Target, a YubB ferredoxin-like domain-containing protein from Bacteroidota: MADWCYNNVLFEGEYLLILQIKELFVLMAEKEKQEKKGQLPDWIKADEGYFFDICWDECDTLTYQTKYRPNINRLAEIANEYDCHFECQYEELANGRYGKATYIEGIFEHIYLEAKDFQKIHFDENTDQYHFEGETYESQNDLLEMMLERKITGLMNNNQNPPS

Starting design, a minibinder of 90 residues: DLLDEVLKFKDKEEKIEFLMNYYREEFKEYKKSLKEKKIDISNYSERELELIYIFMQMLKLAREYAKRGKKEKARQVKSIIREIYEVMKE

Modelled complex:
Amino acid sequence: MADWCYNNVLFEGEYLLILQIKELFVLMAEKEKQEKKGQLPDWIKADEGYFFDICWDECDTLTYQTKYRPNINRLAEIANEYDCHFECQYEELANGRYGKATYIEGIFEHIYLEAKDFQKIHFDENTDQYHFEGETYESQNDLLEMMLERKITGLMNNNQNPPS
Amino acid sequence: DLLDEVLKFKDKEEKIEFLMNYYREEFKEYKKSLKEKKIDISNYSERELELIYIFMQMLKLAREYAKRGKKEKARQVKSIIREIYEVMKE
């Protein structure tokens, strides 16, 4: 578990092209079950960024695991092949990885929580609660999600009003 | 509110019929855009494309509610998405 990065992906674009991506991942999921190893599309020439535990659900959310870190480059290769875009949220908490990468209309953005962000969280072992800025949270994921969204919103506001 | 209108129906076929009627004109424009993009639709019936289109619209709606922090409304739209998906699978 400490070595696995969990990825949650939504593809965007022309939906009939997204269905072709779905077919690719469904075939990869079946091939993973048969071969019992990580998968790449046959046309990607790489020796890292393999997809594990591949699932495409009924709401078109793609989930999978990767070793250590998100495989954003592999996602970009797939999205470009099908002329589509994506949003990927990932987490690997044992090594302090929590972030979001988007590739939309040729614009790539990658925003993530840094060591200084994690240092602001205090876990109380007596109550099993997380403390952040004077508030308490029972769910670490809810807290991290909120922290990431604040960071994204803060960067968007700074980009819109850079000089004061 | 579209979500409020759809939720007046308990039966999934009635919800789907309502959505197809609601999106009828947008669906016609969608079909024209597919031809302009030269996307092959020969493997899809008219009904299949209509189901795909309303599925697309509900995905967009769920994502908009989630982005605005409306988690309960997003969950309600996802329930509609599951019903459409069931019909798409026959």

The site on the target combines a hydrophobic patch, Y15 and L16, with acidic neighbors: E14 beside it, and E58 and D60 flanking C59. In the starting binder, helix 2 and the following loop meet E14 and L16, helix 3 crosses Y15 toward D60, and helix 4 lies against E58 and C59. All structures and outcomes here are computed, and none is confirmed by experiment. Each candidate is made from the running best, initially the starting design, and compared with it.

## Candidate 1: I52T

Should I52T be made, recognition of the target is predicted to deteriorate. The binder's I52, in helix 3, rests against target residues Y15 and L16, whereas threonine reaches only Y15. A smaller, more polar side chain probably covers this hydrophobic patch less well. Isoleucine stays.

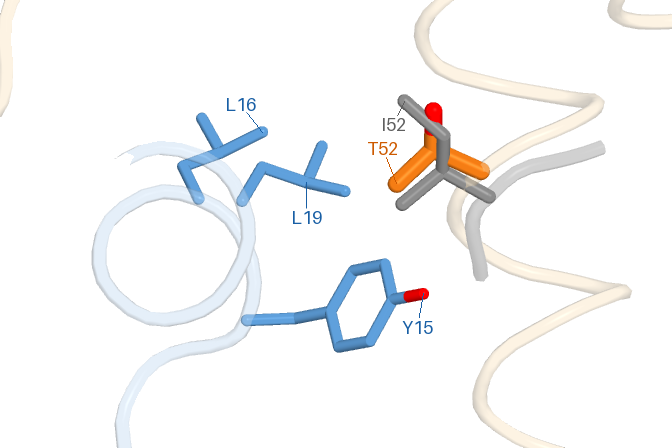
I52T with target residues Y15, L16 and L19, showing the old side chain in gray, the new one in orange and the target's residues in blue. Here and below, any dashes link polar atoms that lie close in one sampled model; the text follows the consensus of the predictions, so the two can differ.

## Candidate 2: L34E, K37R and Y85M

For L34E, K37R and Y85M together, predicted affinity declines steeply from the running best. Beforehand, the binder's L34 touches target E14 and L16, its K37 forms a salt bridge with E14, and its Y85 lies against target E58. The candidate cannot be placed reliably, so its contacts are unknown. A glutamate beside E14 could be repelled, but no single substitution can be blamed. All are discarded.

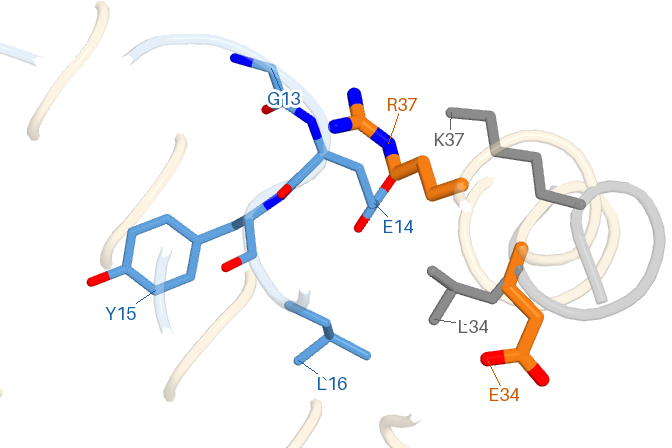
K37R and L34E, laid onto the earlier design's pose, with target residues G13, E14, Y15 and L16.

## Candidate 3: F55W

It would seem that F55W leaves predicted affinity far lower. The binder's F55, in helix 3, sits against target Y15 and D60; with tryptophan, no dependable arrangement of the complex emerges. The larger ring may not fit between them, and it is not kept.

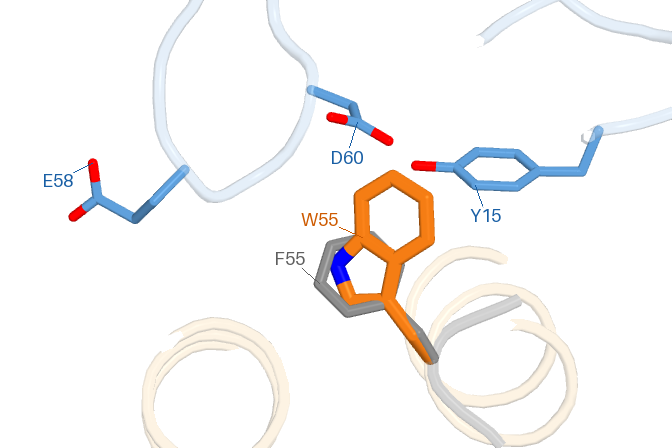
F55W, laid onto the earlier design's pose, with target residues Y15, E58 and D60.

## Candidate 4: I52L

Given I52L, the binder is expected to bind the target worse. Like threonine, leucine keeps the contact with target Y15 and loses L16. Since leucine matches isoleucine in size and is also hydrophobic, the position appears sensitive to side-chain shape. The starting design remains the running best.

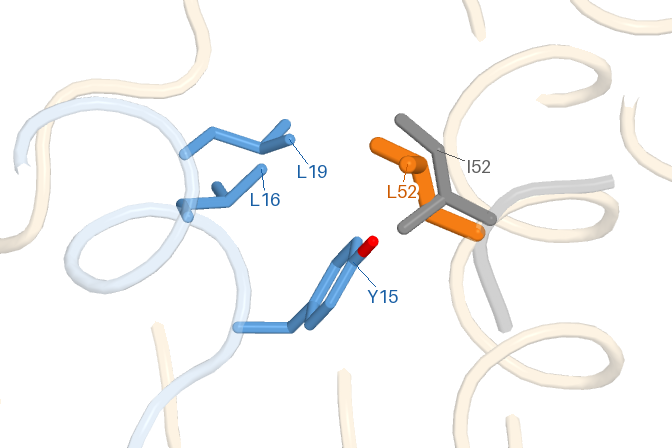
I52L with target residues Y15, L16 and L19.

## Candidate 5: I81V

Should I81V be made, modelled recognition of the target improves. The binder's I81, in helix 4, presses against target C59, which the shorter valine only grazes. Elsewhere, binder R63 gains a salt bridge with target D60 and a hydrogen bond to the backbone of target F11, while binder F55 gains C59. The binder's K37, I52 and L59 lose their contacts with E14, L16 and C59, respectively.

Trimming the side chain may let the helices settle differently, with gains that outweigh those losses. This candidate becomes the running best.

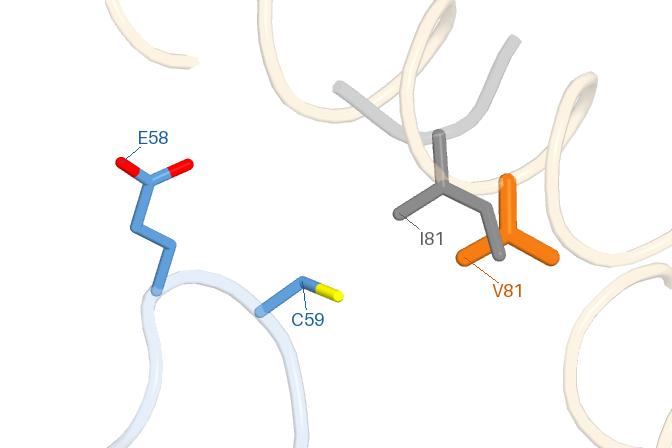
I81V with target residues E58 and C59.

## Candidate 6: Y30A, Y44G and F55L

With Y30A, Y44G and F55L, computed affinity falls far below that of the running best. Each removes an aromatic ring from the binder's interface: Y30 touches and hydrogen-bonds to target E14, Y44 covers target L16, and F55 meets target Y15 and C59. The candidate's position on the target is too uncertain to assign contacts. Lost surface is a plausible cause, though the effects cannot be separated. None is carried forward.

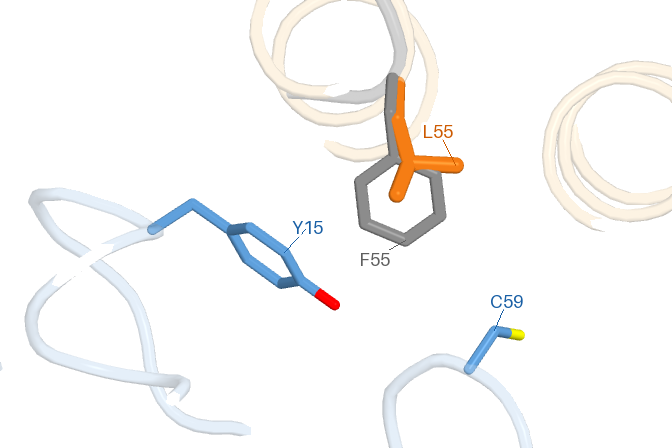
F55L, laid onto the earlier design's pose, with target residues Y15 and C59.

## Candidate 7: E48Q

E48Q appears to leave predicted affinity lower. Neither residue at this helix 3 position makes a lasting contact with the target. Elsewhere, binder R63 and K78 lose salt bridges with target D60, and binder F55 shifts from C59 to D60, while the binder's K37 regains E14 and its L59 regains C59. The effect seems indirect, and the contacts do not show how it arises. E48 is retained.

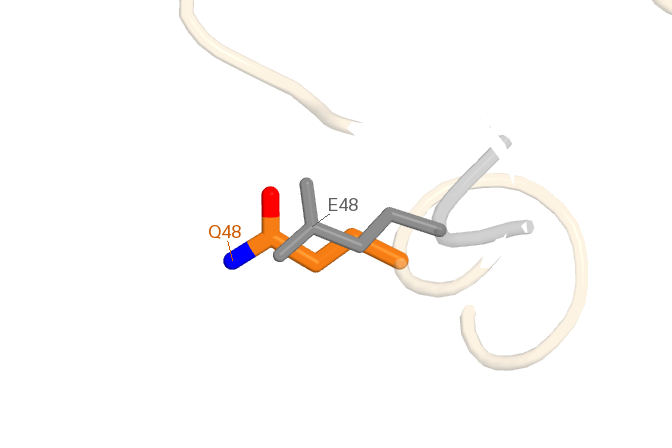
E48Q, with no target residue close enough to be drawn.

## Candidate 8: N43K, F55K and E86Q

If the binder is given N43K, F55K and E86Q, it is predicted to bind the target better. In the binder's loop, N43 has no regular partner, but K43 forms a salt bridge with target E23. At binder position 55, the ring against target Y15 and C59 gives way to a lysine that pairs with target D60 and hydrogen-bonds to the backbone of target E58. In helix 4, Q86 brushes E58, where the former glutamate makes no consistent contact.

Binder K37 also recovers its bridge to E14, and binder L59 now meets Y15 and C59. The binder's R63 and K78 lose their bridges to D60, and R63 its bond to F11. Each substitution makes the binder more positive, which plausibly suits this acidic surface, but the credit belongs to the set. All three enter the running best.

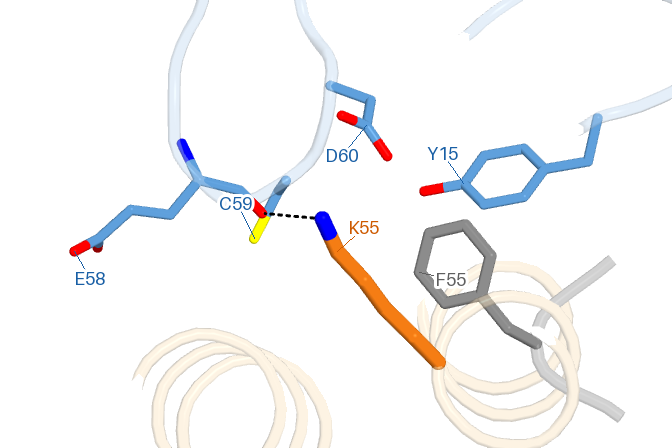
F55K with target residues Y15, E58, C59 and D60.

## Candidate 9: R82G

Should R82G be made, recognition is expected to continue essentially unaltered. The binder's R82, in helix 4, lies along target E58 and C59 and forms a salt bridge with E58, which glycine scarcely reaches. The contacts do not explain why this loss costs so little. The running best keeps R82.

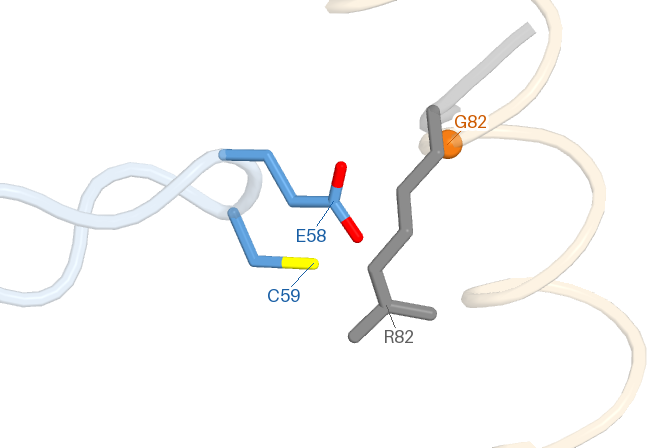
R82G with target residues E58 and C59.

## Candidate 10: I39V

For I39V, predicted affinity shows no clear departure from the running best. In the binder's loop, I39 touches target E14 and L16, and valine keeps only L16. The hydrophobic contact is probably the more useful one. The substitution is not adopted.

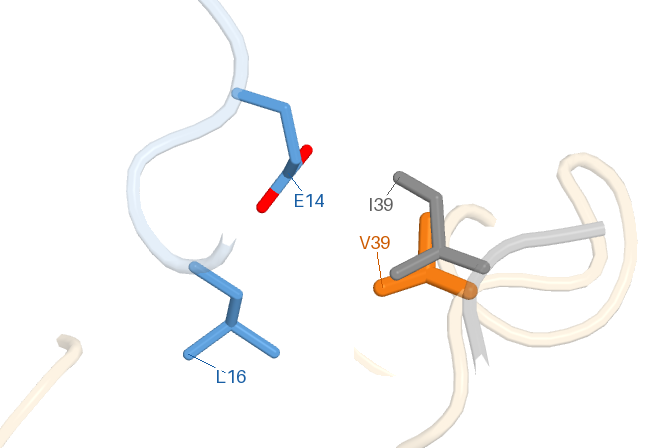
I39V with target residues E14 and L16.

## Candidate 11: K55H

It would seem that K55H leaves computed affinity far lower. Histidine hydrogen-bonds to target Y15 but gives up lysine's salt bridge with target D60 and its bond to the E58 backbone. Binder I39 also loses target L16, and binder K43 its bridge to E23, although binder Y85 gains target K22.

Histidine is shorter and mostly uncharged at neutral pH, so it probably cannot replace lysine against this acidic stretch. This single substitution supports the importance of K55, which stays.

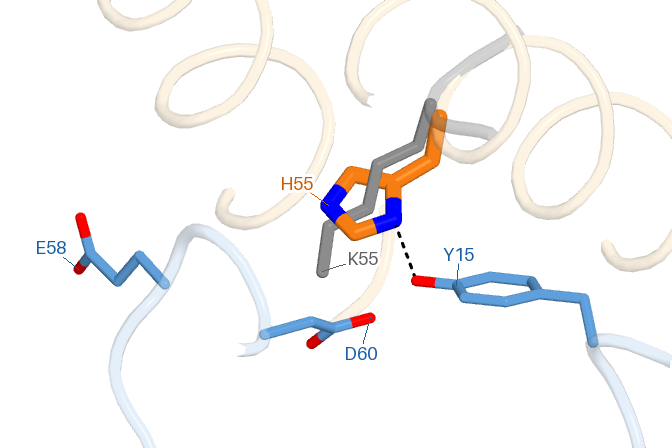
K55H with target residues Y15, E58 and D60.

## Candidate 12: M88V

Given M88V, the binder is predicted to bind much as before. Neither methionine nor valine at this helix 4 position consistently meets the target, which likely accounts for the tolerance. The running best is unchanged.

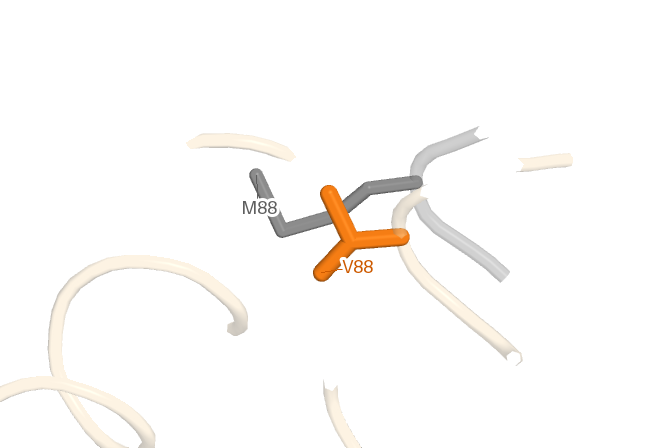
M88V, with no target residue near enough to appear.

## Candidate 13: L34V

Should L34V be made, recognition of the target is predicted to improve. The binder's L34, in helix 2, touches target E14 and L16, whereas valine touches only L16. The shorter side chain may preserve the hydrophobic contact while leaving the charged E14 more room, though no new contact confirms this. V34 joins the running best.

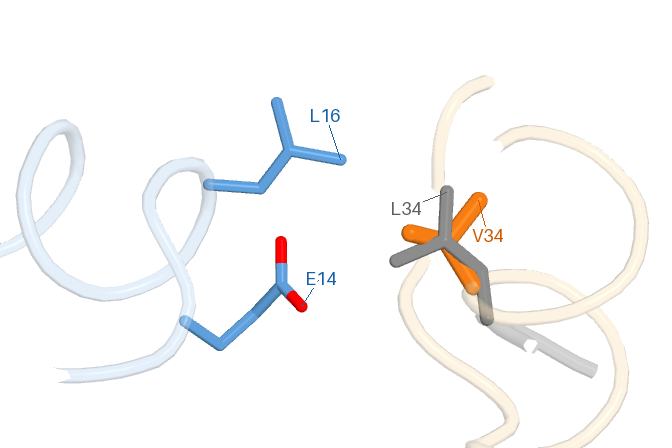
L34V with target residues E14 and L16.

## Candidate 14: K28E, E64A and M88L

With K28E, E64A and M88L, modelled affinity stays about level with the running best. These positions, in helices 2, 3 and 4, have no persistent target partner before or after. Binder K55 gains a hydrogen bond to target Y15 and binder Y44 loses target L16, changes that may offset each other. The set is not kept.

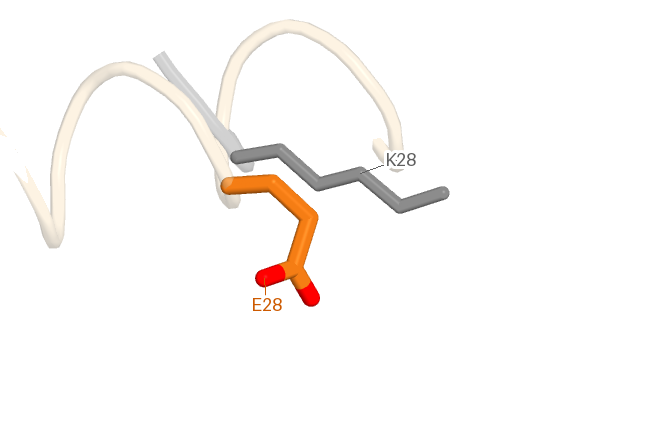
K28E, with no target residue close enough to be drawn.

## Candidate 15: I16V

I16V appears to leave predicted affinity about where it was. The binder's I16, in helix 2, does not engage the target, nor does valine, so losing a methyl group presumably matters little to the interface. Isoleucine stays.

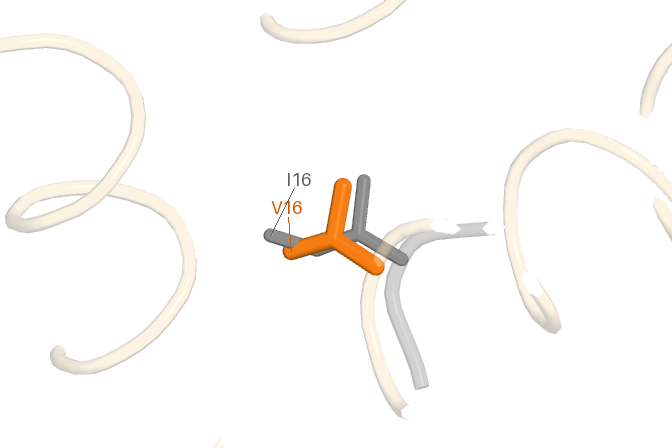
I16V in the binder, with no target residue near enough to appear.

## Candidate 16: I41T

If the binder is given I41T, it is expected to bind about as well as before. Both side chains at this loop position only skim target L16. So marginal a contact seems to tolerate a polar residue, but the running best keeps I41.

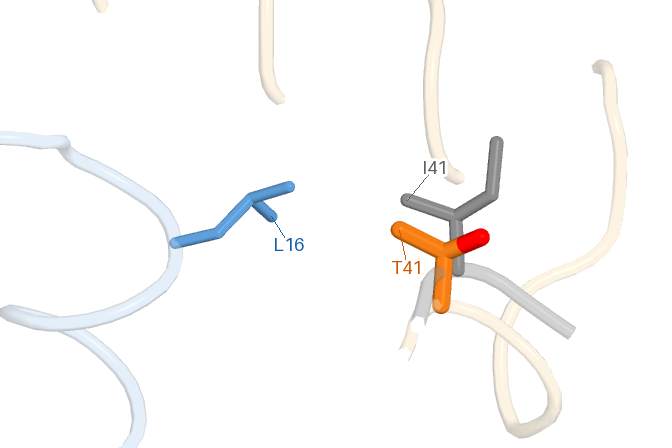
I41T with target residue L16.

## Candidate 17: R24K, L51I and K60R

Should R24K, L51I and K60R be made, predicted recognition continues largely unaltered. These substitutions in binder helices 2 and 3 conserve charge or hydrophobicity, and neither the old nor the new residues hold a contact with the target. They are not carried forward.

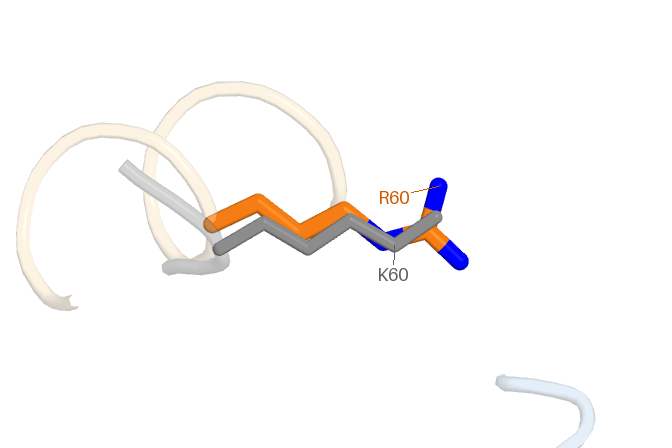
K60R in the binder, with no target residue close enough to be drawn.

## The resulting design

The overall best is candidate 13, which carries L34V, N43K, F55K, I81V and E86Q. Its interface is modelled with confidence, and it is predicted to bind far better than the starting design.

Final sequence: DLLDEVLKFKDKEEKIEFLMNYYREEFKEYKKSVKEKKIDISKYSERELELIYIKMQMLKLAREYAKRGKKEKARQVKSIVREIYQVMKE

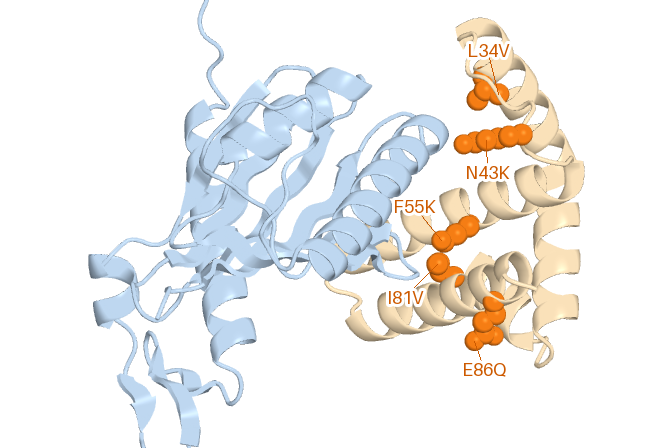
The whole final complex, with the target in pale blue, the binder in pale orange and the side chains that differ from the start as orange spheres.

The predictions favor a closely fitted hydrophobic cover for target Y15 and L16, supplied by the binder's V34, I39, Y44, I52, M56 and L59. Isoleucine is preferred to leucine or threonine at 52. Valine is preferred to the larger starting residue at 34, and also at 81, opposite target C59.

Around that cover, they favor positive charges and hydrogen-bond donors facing the target's acids. Lysine at binder position 55, reaching target D60 and the E58 backbone, has the strongest support, despite lying near the target's like-charged K22. Binder Y30 and K37 meet target E14, while binder K43 and K71 pair with target E23 and D142, though none of these is tested alone. The bridge from binder R82 appears dispensable.

The predictions argue against tryptophan or histidine at binder position 55, glutamine at 48, removing the rings at 30, 44 and 55 together, and combining L34E, K37R and Y85M. Most substitutions away from the interface offer no predicted gain.